User: What surface does this minibinder cover on its target, a WecB/TagA/CpsF family glycosyl transferase from Methylophilaceae?

Target: MLNNTTVYIAGYPVRETTQNGLVNSIFSRISASKKSVLFFANTNFIVNCRLLAERFYIDDVVIVNDGLGMDIASILMHGRKFKANLNGTDFMPYFFSESQKKLRVFLLGGSPTAINGAACYLEQKLGHVVVGTCDGYDGIKNASNLVDIINAASTDVVLVALGNAQQEEWILDNYQQINANFFAGVGGLFDFWSGDKPRAPKWLQNIRMEWFYRLCIEPKRLYKRYTLDVLRFLVSCIQYRKQGVK

Starting binder: SEEEERKEKRRDELVLELIAALADLHDVFSGYDFGDDVPEKFRAAFAKMDGSDPEVHFRVLFPDDPEIAAFAAEKFERIFDAIDELFELAR

In silico complex, binder last:
């Protein structure tokens, strides 16, 4: 596959590709019985997954760019933006729409309301089968032997919405013991699928200001993410560029 | 090349402007006691807006403090302008 170009962002190996290229890569690996682990890198990922960074340098793991901050980092570090925005909110429905068969999907994370709404969305709008759910609160606290539960369900895909870095660490710790071939850390995707957190109006999306809309509807929860974490992110990018690091 | 060095210097300047403006917004947001009903009011008001004036949106967040809303809107505009120029430099 020609598009295995790695773009290094603050020491993370980010795959530069398109939606179609990424889908084809994942289904090619599924056909070859190889596992794929997909992470979506935004500013929060870069800041919070630092202790896991060395674990991302394995063949099974693909990190893709998610959103405006990653383009800013690429411009700062490499003088150009990514050729496509591979955000999870757009990519995941596209992935499911491109599958030629119904997939058996296990959902882990989110609130009970969000995960149940996401399950409904996945079955009714995307046409796949939800074989189990485990919310990220009482569900995960009370789960015993979650790997065995997922394996007993004949799972094809595991979606994990526990937040950075908990979702990434959970997948890295468990995916090799799970009889599924595709794993994704999806963050807030269940909230969007359930309708708990609406997308910004299109005119804000068109001018790259969706972050502002989200900040305004949840200022207490998100102000650190969209100010302090972005600050930390930019400093990290400057530091890695000065060192000449990949 | 001299052109690439000039662009790199300008990108550094713009990122420093972003950092400064983000620090100012952080200070505003971290020090403010938002009302529990602000998110619902924002969604309702925003659905009726055409997006022509960013300060209107910040007045929803800071309903009793127009000076804070204006300050936050100024910093938002600085962030937007810096991002826009960064993308122009990448062309």

Reply: It covers a mostly helical, hydrophobic surface formed by target residues from Leu68 to Leu76 and from Trp203 to Ile238, with charged partners in Arg208, Lys220 and Arg241. All structures and binding outcomes here are computed from modelled complexes, not measured.

User: Call the best design so far the parent. Is the binder replacement L18F tolerated without loss of affinity?

Reply: No, predicted affinity drops. The binder's Leu18, in helix 1, rests against target Leu234. Phenylalanine also reaches target Ile72 and Val230, but binder Val15 loses its own contact with Leu234, suggesting that the larger ring disturbs nearby packing.

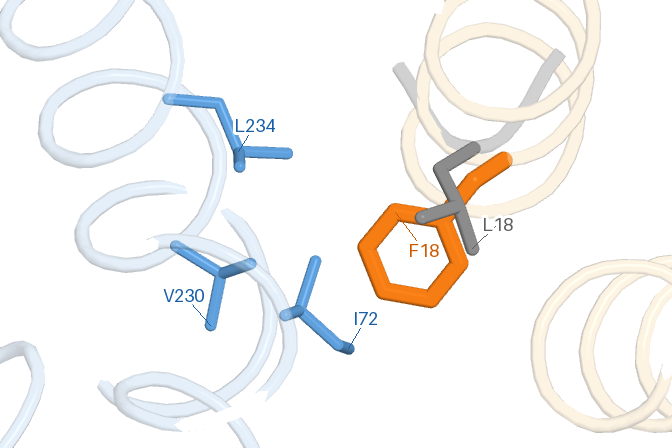
L18F, with the old side chain in gray, the new one in orange, and target Ile72, Val230 and Leu234 in blue. Only one of the repeated predictions is pictured each time, with dashes for its possible hydrogen bonds; some don't hold up in repeat predictions, and the text doesn't count them.

User: If the parent acquires P39F, which way does binding move?

Reply: Downward, the prediction says. Either residue at this helix 2 position touches target Ile217. With phenylalanine, however, binder Phe42 leaves Ile217 and binder Phe34 loses its backbone hydrogen bond to target Lys220. Proline's rigidity may help position this region.

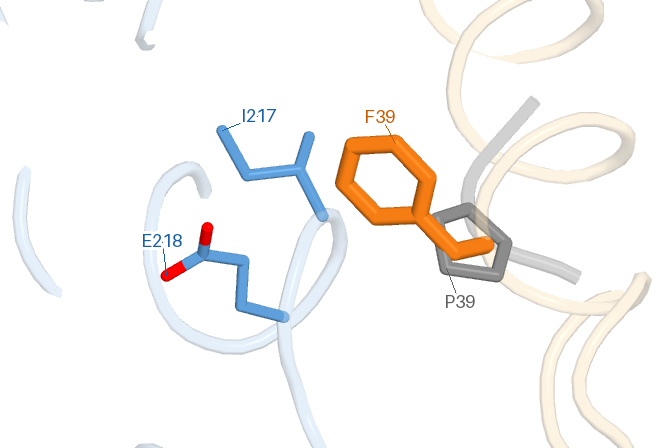
P39F beside target Ile217 and Glu218.

User: Weaker or stronger: the binder with D12S and L86G?

Reply: Far weaker, as modelled. In the parent, Asp12 forms a salt bridge with target Arg241, while Leu86 grazes target Ile72 and Ile75. The mutant cannot be placed reliably. Losing the charge pair could matter, as could putting flexible glycine in helix 4.

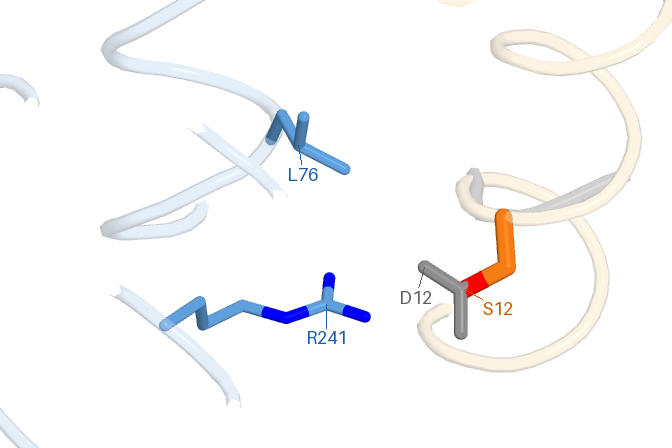
D12S laid onto the parent's pose, with target Leu76 and Arg241.

User: Any binding penalty from I83F with L86Y?

Reply: Yes, a large predicted penalty. Binder Ile83 normally nestles against target Leu68 and Ile72, and the mutant has no dependable bound arrangement. Aromatic rings on neighbouring turns of helix 4 may crowd this patch, though neither replacement can be singled out.

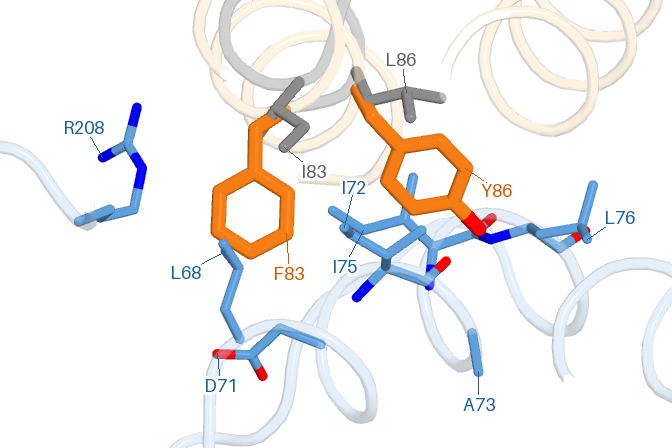
I83F and L86Y laid onto the parent's pose, near target Leu68, Ile72, Ile75 and Arg208.

User: True or false: the D36R mutant outperforms the parent.

Reply: False, they are predicted to roughly tie. The binder's loop residue Asp36 pairs with target Lys220, whereas arginine finds no steady partner. The backbone hydrogen bond from binder Phe34 to that lysine also disappears. These polar links seem to add little, perhaps because water competes for them.

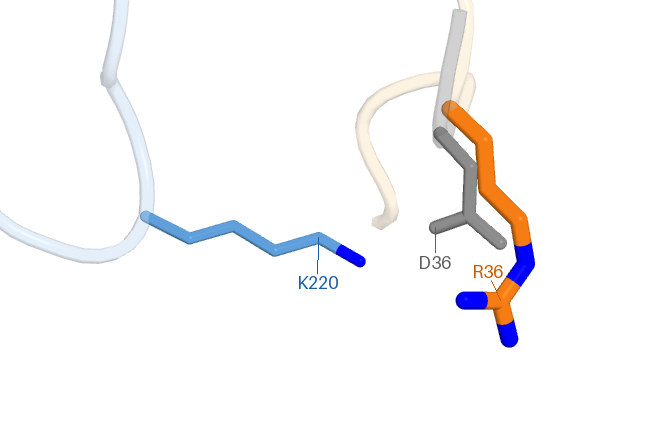
D36R beside target Lys220.

User: Would a mutant with R43Y and F76A outcompete the parent?

Reply: No, it is expected to lose badly. The parent's Arg43 touches target Ile217, and its Phe76 lies against target Met209, Trp211 and Phe212. Alanine could leave a gap in that nonpolar cluster, but the mutant's placement is uncertain and the tyrosine may also contribute.

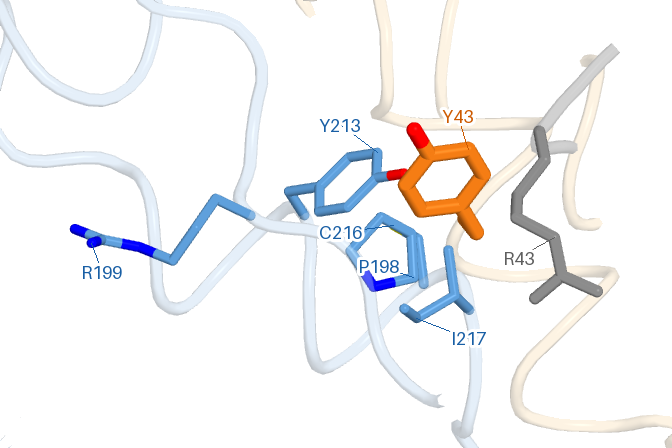
R43Y laid onto the parent's pose, near target Tyr213, Cys216 and Ile217.

User: Are L25S and F46Y tolerated together?

Reply: No, computed affinity falls. Binder position 25 only brushes target Thr227 either way, and Tyr46 keeps phenylalanine's contacts with target Pro201, Trp203, Leu204 and Tyr213. Elsewhere, binder Val15 loses target Leu234 and binder Phe76 loses target Met209. Added polarity may suit this oily surface poorly, but the contacts offer no clear cause.

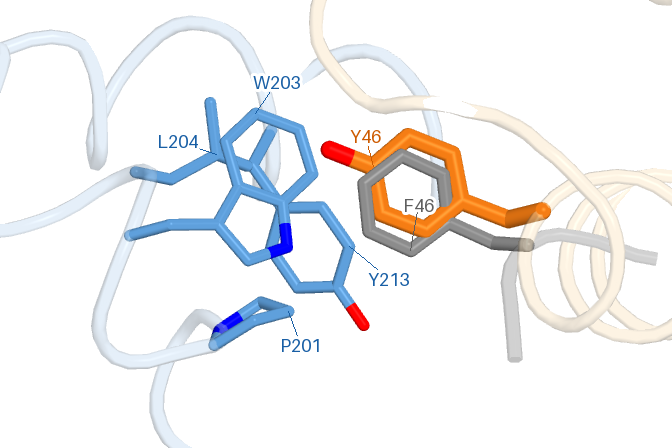
F46Y among target Pro201, Trp203, Leu204 and Tyr213.

User: Suppose the parent acquires S52L. Where does binding go?

Reply: Sharply upward in the prediction, and this mutant becomes the parent. Ser52, in a binder loop, has no steady target contact, while leucine reaches target Met209 and Phe212. It probably buries hydrophobic surface that small, polar serine leaves uncovered. Binder Leu25 and Val38 also gain contacts with target Thr227 and Pro219, respectively.

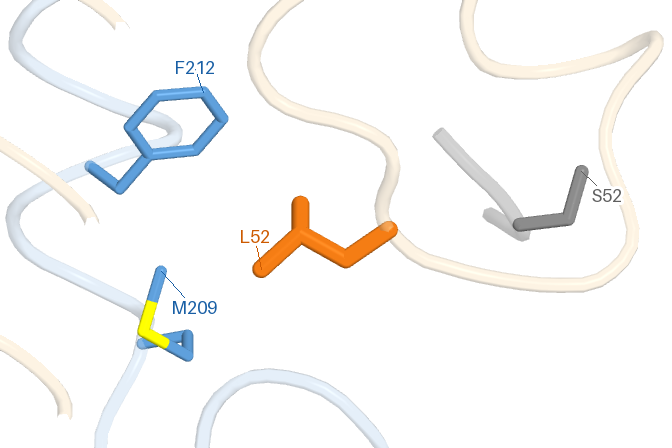
S52L beside target Met209 and Phe212, with the old binder laid onto the new pose.

User: Weaker or stronger with L22F and F80K?

Reply: Stronger, as predicted, so both carry forward. In helix 1, Leu22 touches target Val230 and Leu231; phenylalanine keeps Val230 and trades Leu231 for Trp211, which binder Leu25 now touches too. In helix 4, Lys80 preserves the contact with target Met209, plausibly through its hydrocarbon stem. Aromatic packing is a reasonable explanation, but the credit belongs to the pair.

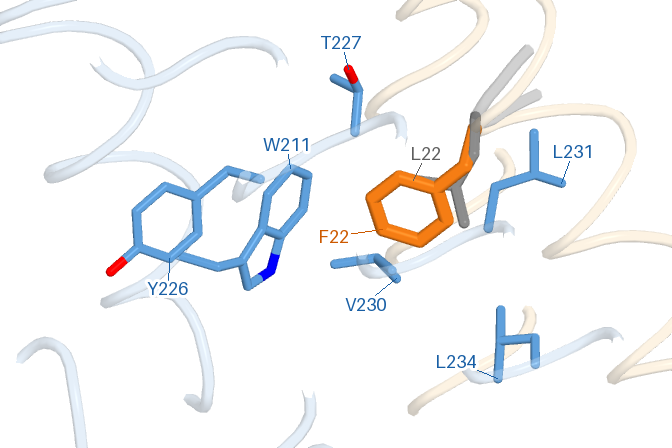
L22F near target Trp211, Val230 and Leu231.

User: Any penalty from F42S?

Reply: None predicted, and no bonus either, so the parent stays. Phe42 in helix 2 lies against target Tyr213, Cys216 and Ile217. Serine gives up Tyr213 but hydrogen bonds to the Cys216 backbone, while binder Phe46 exchanges target Trp203 for Phe212 and Cys216. These gains may offset the missing ring.

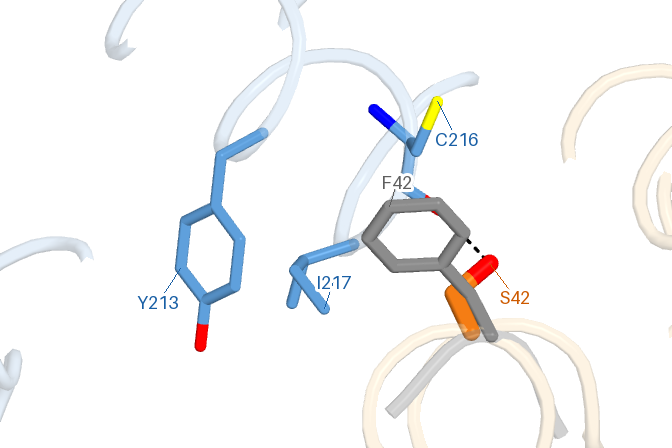
F42S beside target Tyr213, Cys216 and Ile217.

User: True or false: F58S beats the parent.

Reply: False, modelled binding is about equal. Phe58 in helix 3 touches target Phe212, and serine makes no lasting contact. The ring may be dispensable because other binder residues, including Leu52, also cover Phe212.

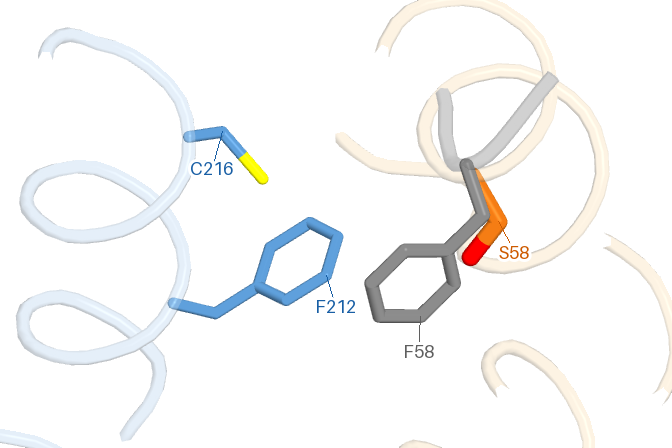
F58S beside target Phe212 and Cys216.

User: Would V15A with F42S outcompete the parent?

Reply: Plausibly not; the predictions look evenly matched. Shortening binder Val15 to alanine keeps target Leu76 and Ile238 but drops Leu234. Binder Ser42 again swaps contact with target Tyr213 for a hydrogen bond to the Cys216 backbone. The remaining packing appears sufficient in this combination.

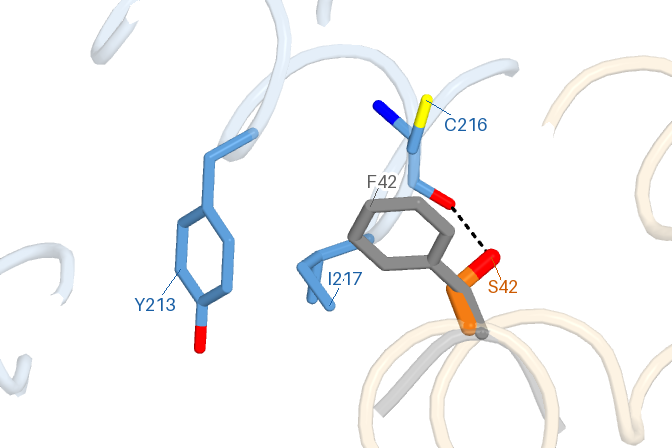
The F42S replacement of this pair, with target Tyr213, Cys216 and Ile217.

User: Are K80R and F87I tolerated without loss of affinity?

Reply: No, a loss is predicted. Binder Arg80 touches target Met209 just as lysine does. Binder Phe87, however, spans target Leu68, Asp71, Ile75, Lys81 and Arg208, and isoleucine retains only Arg208. Losing that broad ring is the likelier cause, although neither replacement is tested alone.

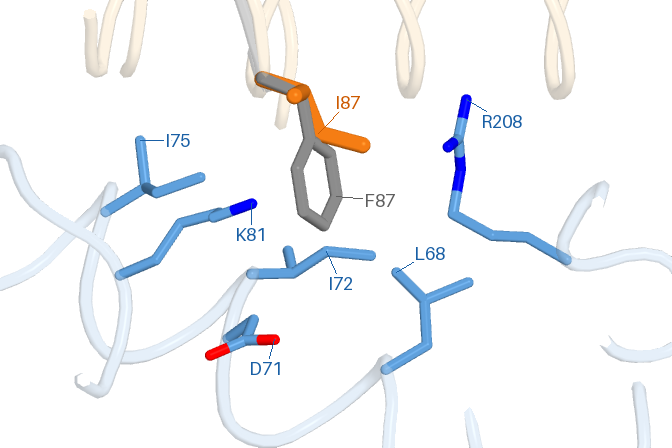
F87I near target Leu68, Asp71, Ile75, Lys81 and Arg208.

User: If the parent takes on L18H and A23E, which way does binding move?

Reply: Probably nowhere; the prediction stays flat. Binder Leu18 and Ala23 touch target Leu234 and Leu231, respectively, whereas His18 has no steady partner and Glu23 only skims target Leu228. New contacts along helix 1, including binder Glu8 with target Arg241 and binder Phe22 with target Thr227, may compensate.

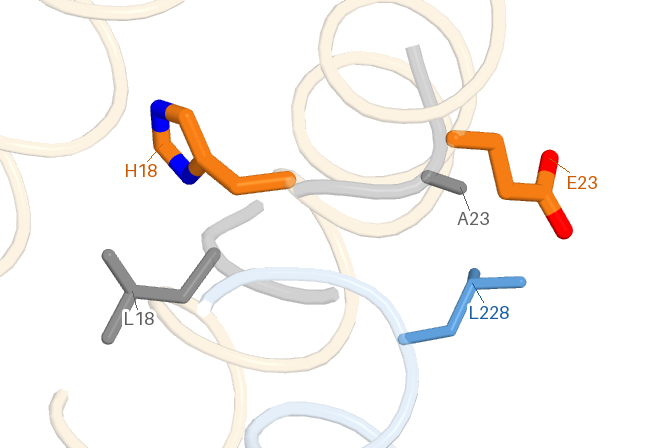
L18H and A23E with target Leu228, the old binder laid onto the new pose.

User: Weaker or stronger with F58I and I83R?

Reply: Much weaker by prediction. The parent's Phe58 meets target Phe212 and its Ile83 meets target Leu68 and Ile72, but the mutant yields no trustworthy complex. Since position 58 tolerates serine, suspicion falls on Arg83, which would bring a charge into a nonpolar patch. An effect of Ile58 remains possible.

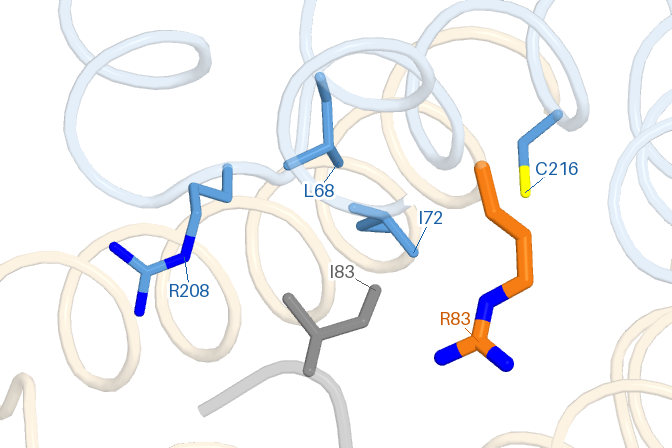
I83R laid onto the parent's pose, with target Leu68, Ile72, Arg208 and Cys216.

User: Any binding penalty from F42S with F76T?

Reply: None; it is a predicted bonus, and this mutant becomes the parent. Binder Thr76 keeps target Trp211 and Phe212 while releasing Met209. Binder Ser42 bonds to the target's Cys216 backbone, and binder Phe46 gains target Phe212, Cys216 and Ile217. Because F42S alone is neutral, F76T appears to supply the gain, at least alongside serine. Threonine may let the helices settle while filling more space than the alanine in the R43Y and F76A mutant.

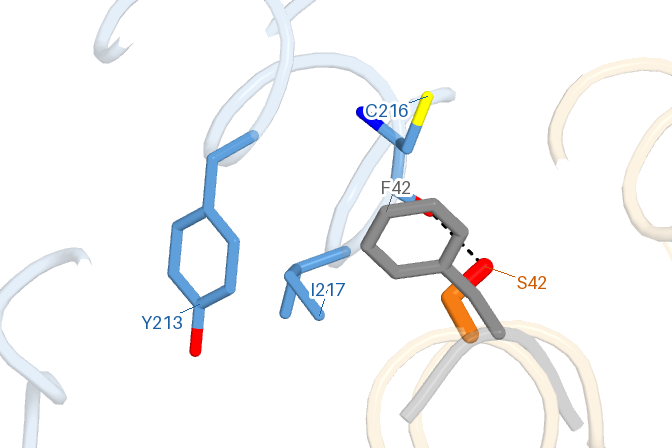
F42S, from its pairing with F76T, beside target Tyr213, Cys216 and Ile217.

User: Which design comes out best overall?

Reply: The one carrying L22F, F42S, S52L, F76T and F80K. Its complex is confidently modelled, and it is predicted to bind far better than the start.

Its sequence: SEEEERKEKRRDELVLELIAAFADLHDVFSGYDFGDDVPEKSRAAFAKMDGLDPEVHFRVLFPDDPEIAAFAAEKTERIKDAIDELFELAR

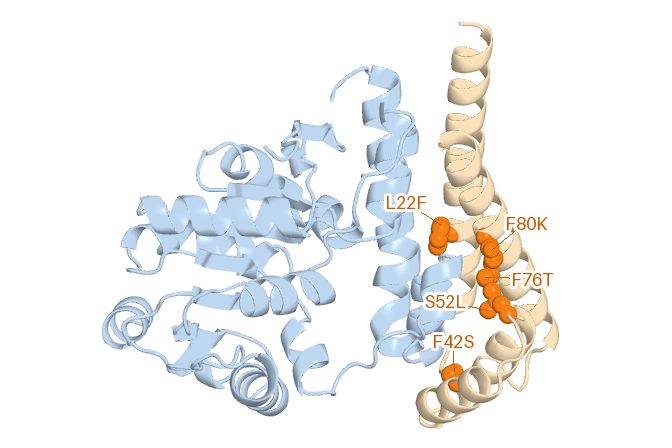
The whole final complex, with the target pale blue, the binder pale orange, and side chains that differ from the start as orange spheres.

User: What does this target want from a binder?

Reply: The predictions favor hydrophobic coverage of target Met209, Trp211 and Phe212. Binder Leu52 is the clearest example, while Phe22 with Lys80 and Thr76 with Ser42 are favored as pairs. Against target Leu68, Ile72 and Ile75, paired replacements point to keeping the binder's aliphatic Ile83 and aromatic Phe87. The best model also retains binder Pro39 against target Ile217, binder Phe46 against target Tyr213, and binder Asp12 paired with target Arg241.

Binder positions 36, 42 and 58 look more forgiving. The predictions argue against phenylalanine at 18 or 39 and, less certainly, against bulk or charge at 83, glycine or tyrosine at 86, alanine at 76, and added polarity at 25 and 46. They favor reaching uncovered nonpolar surface while leaving room for the side chains already packed there.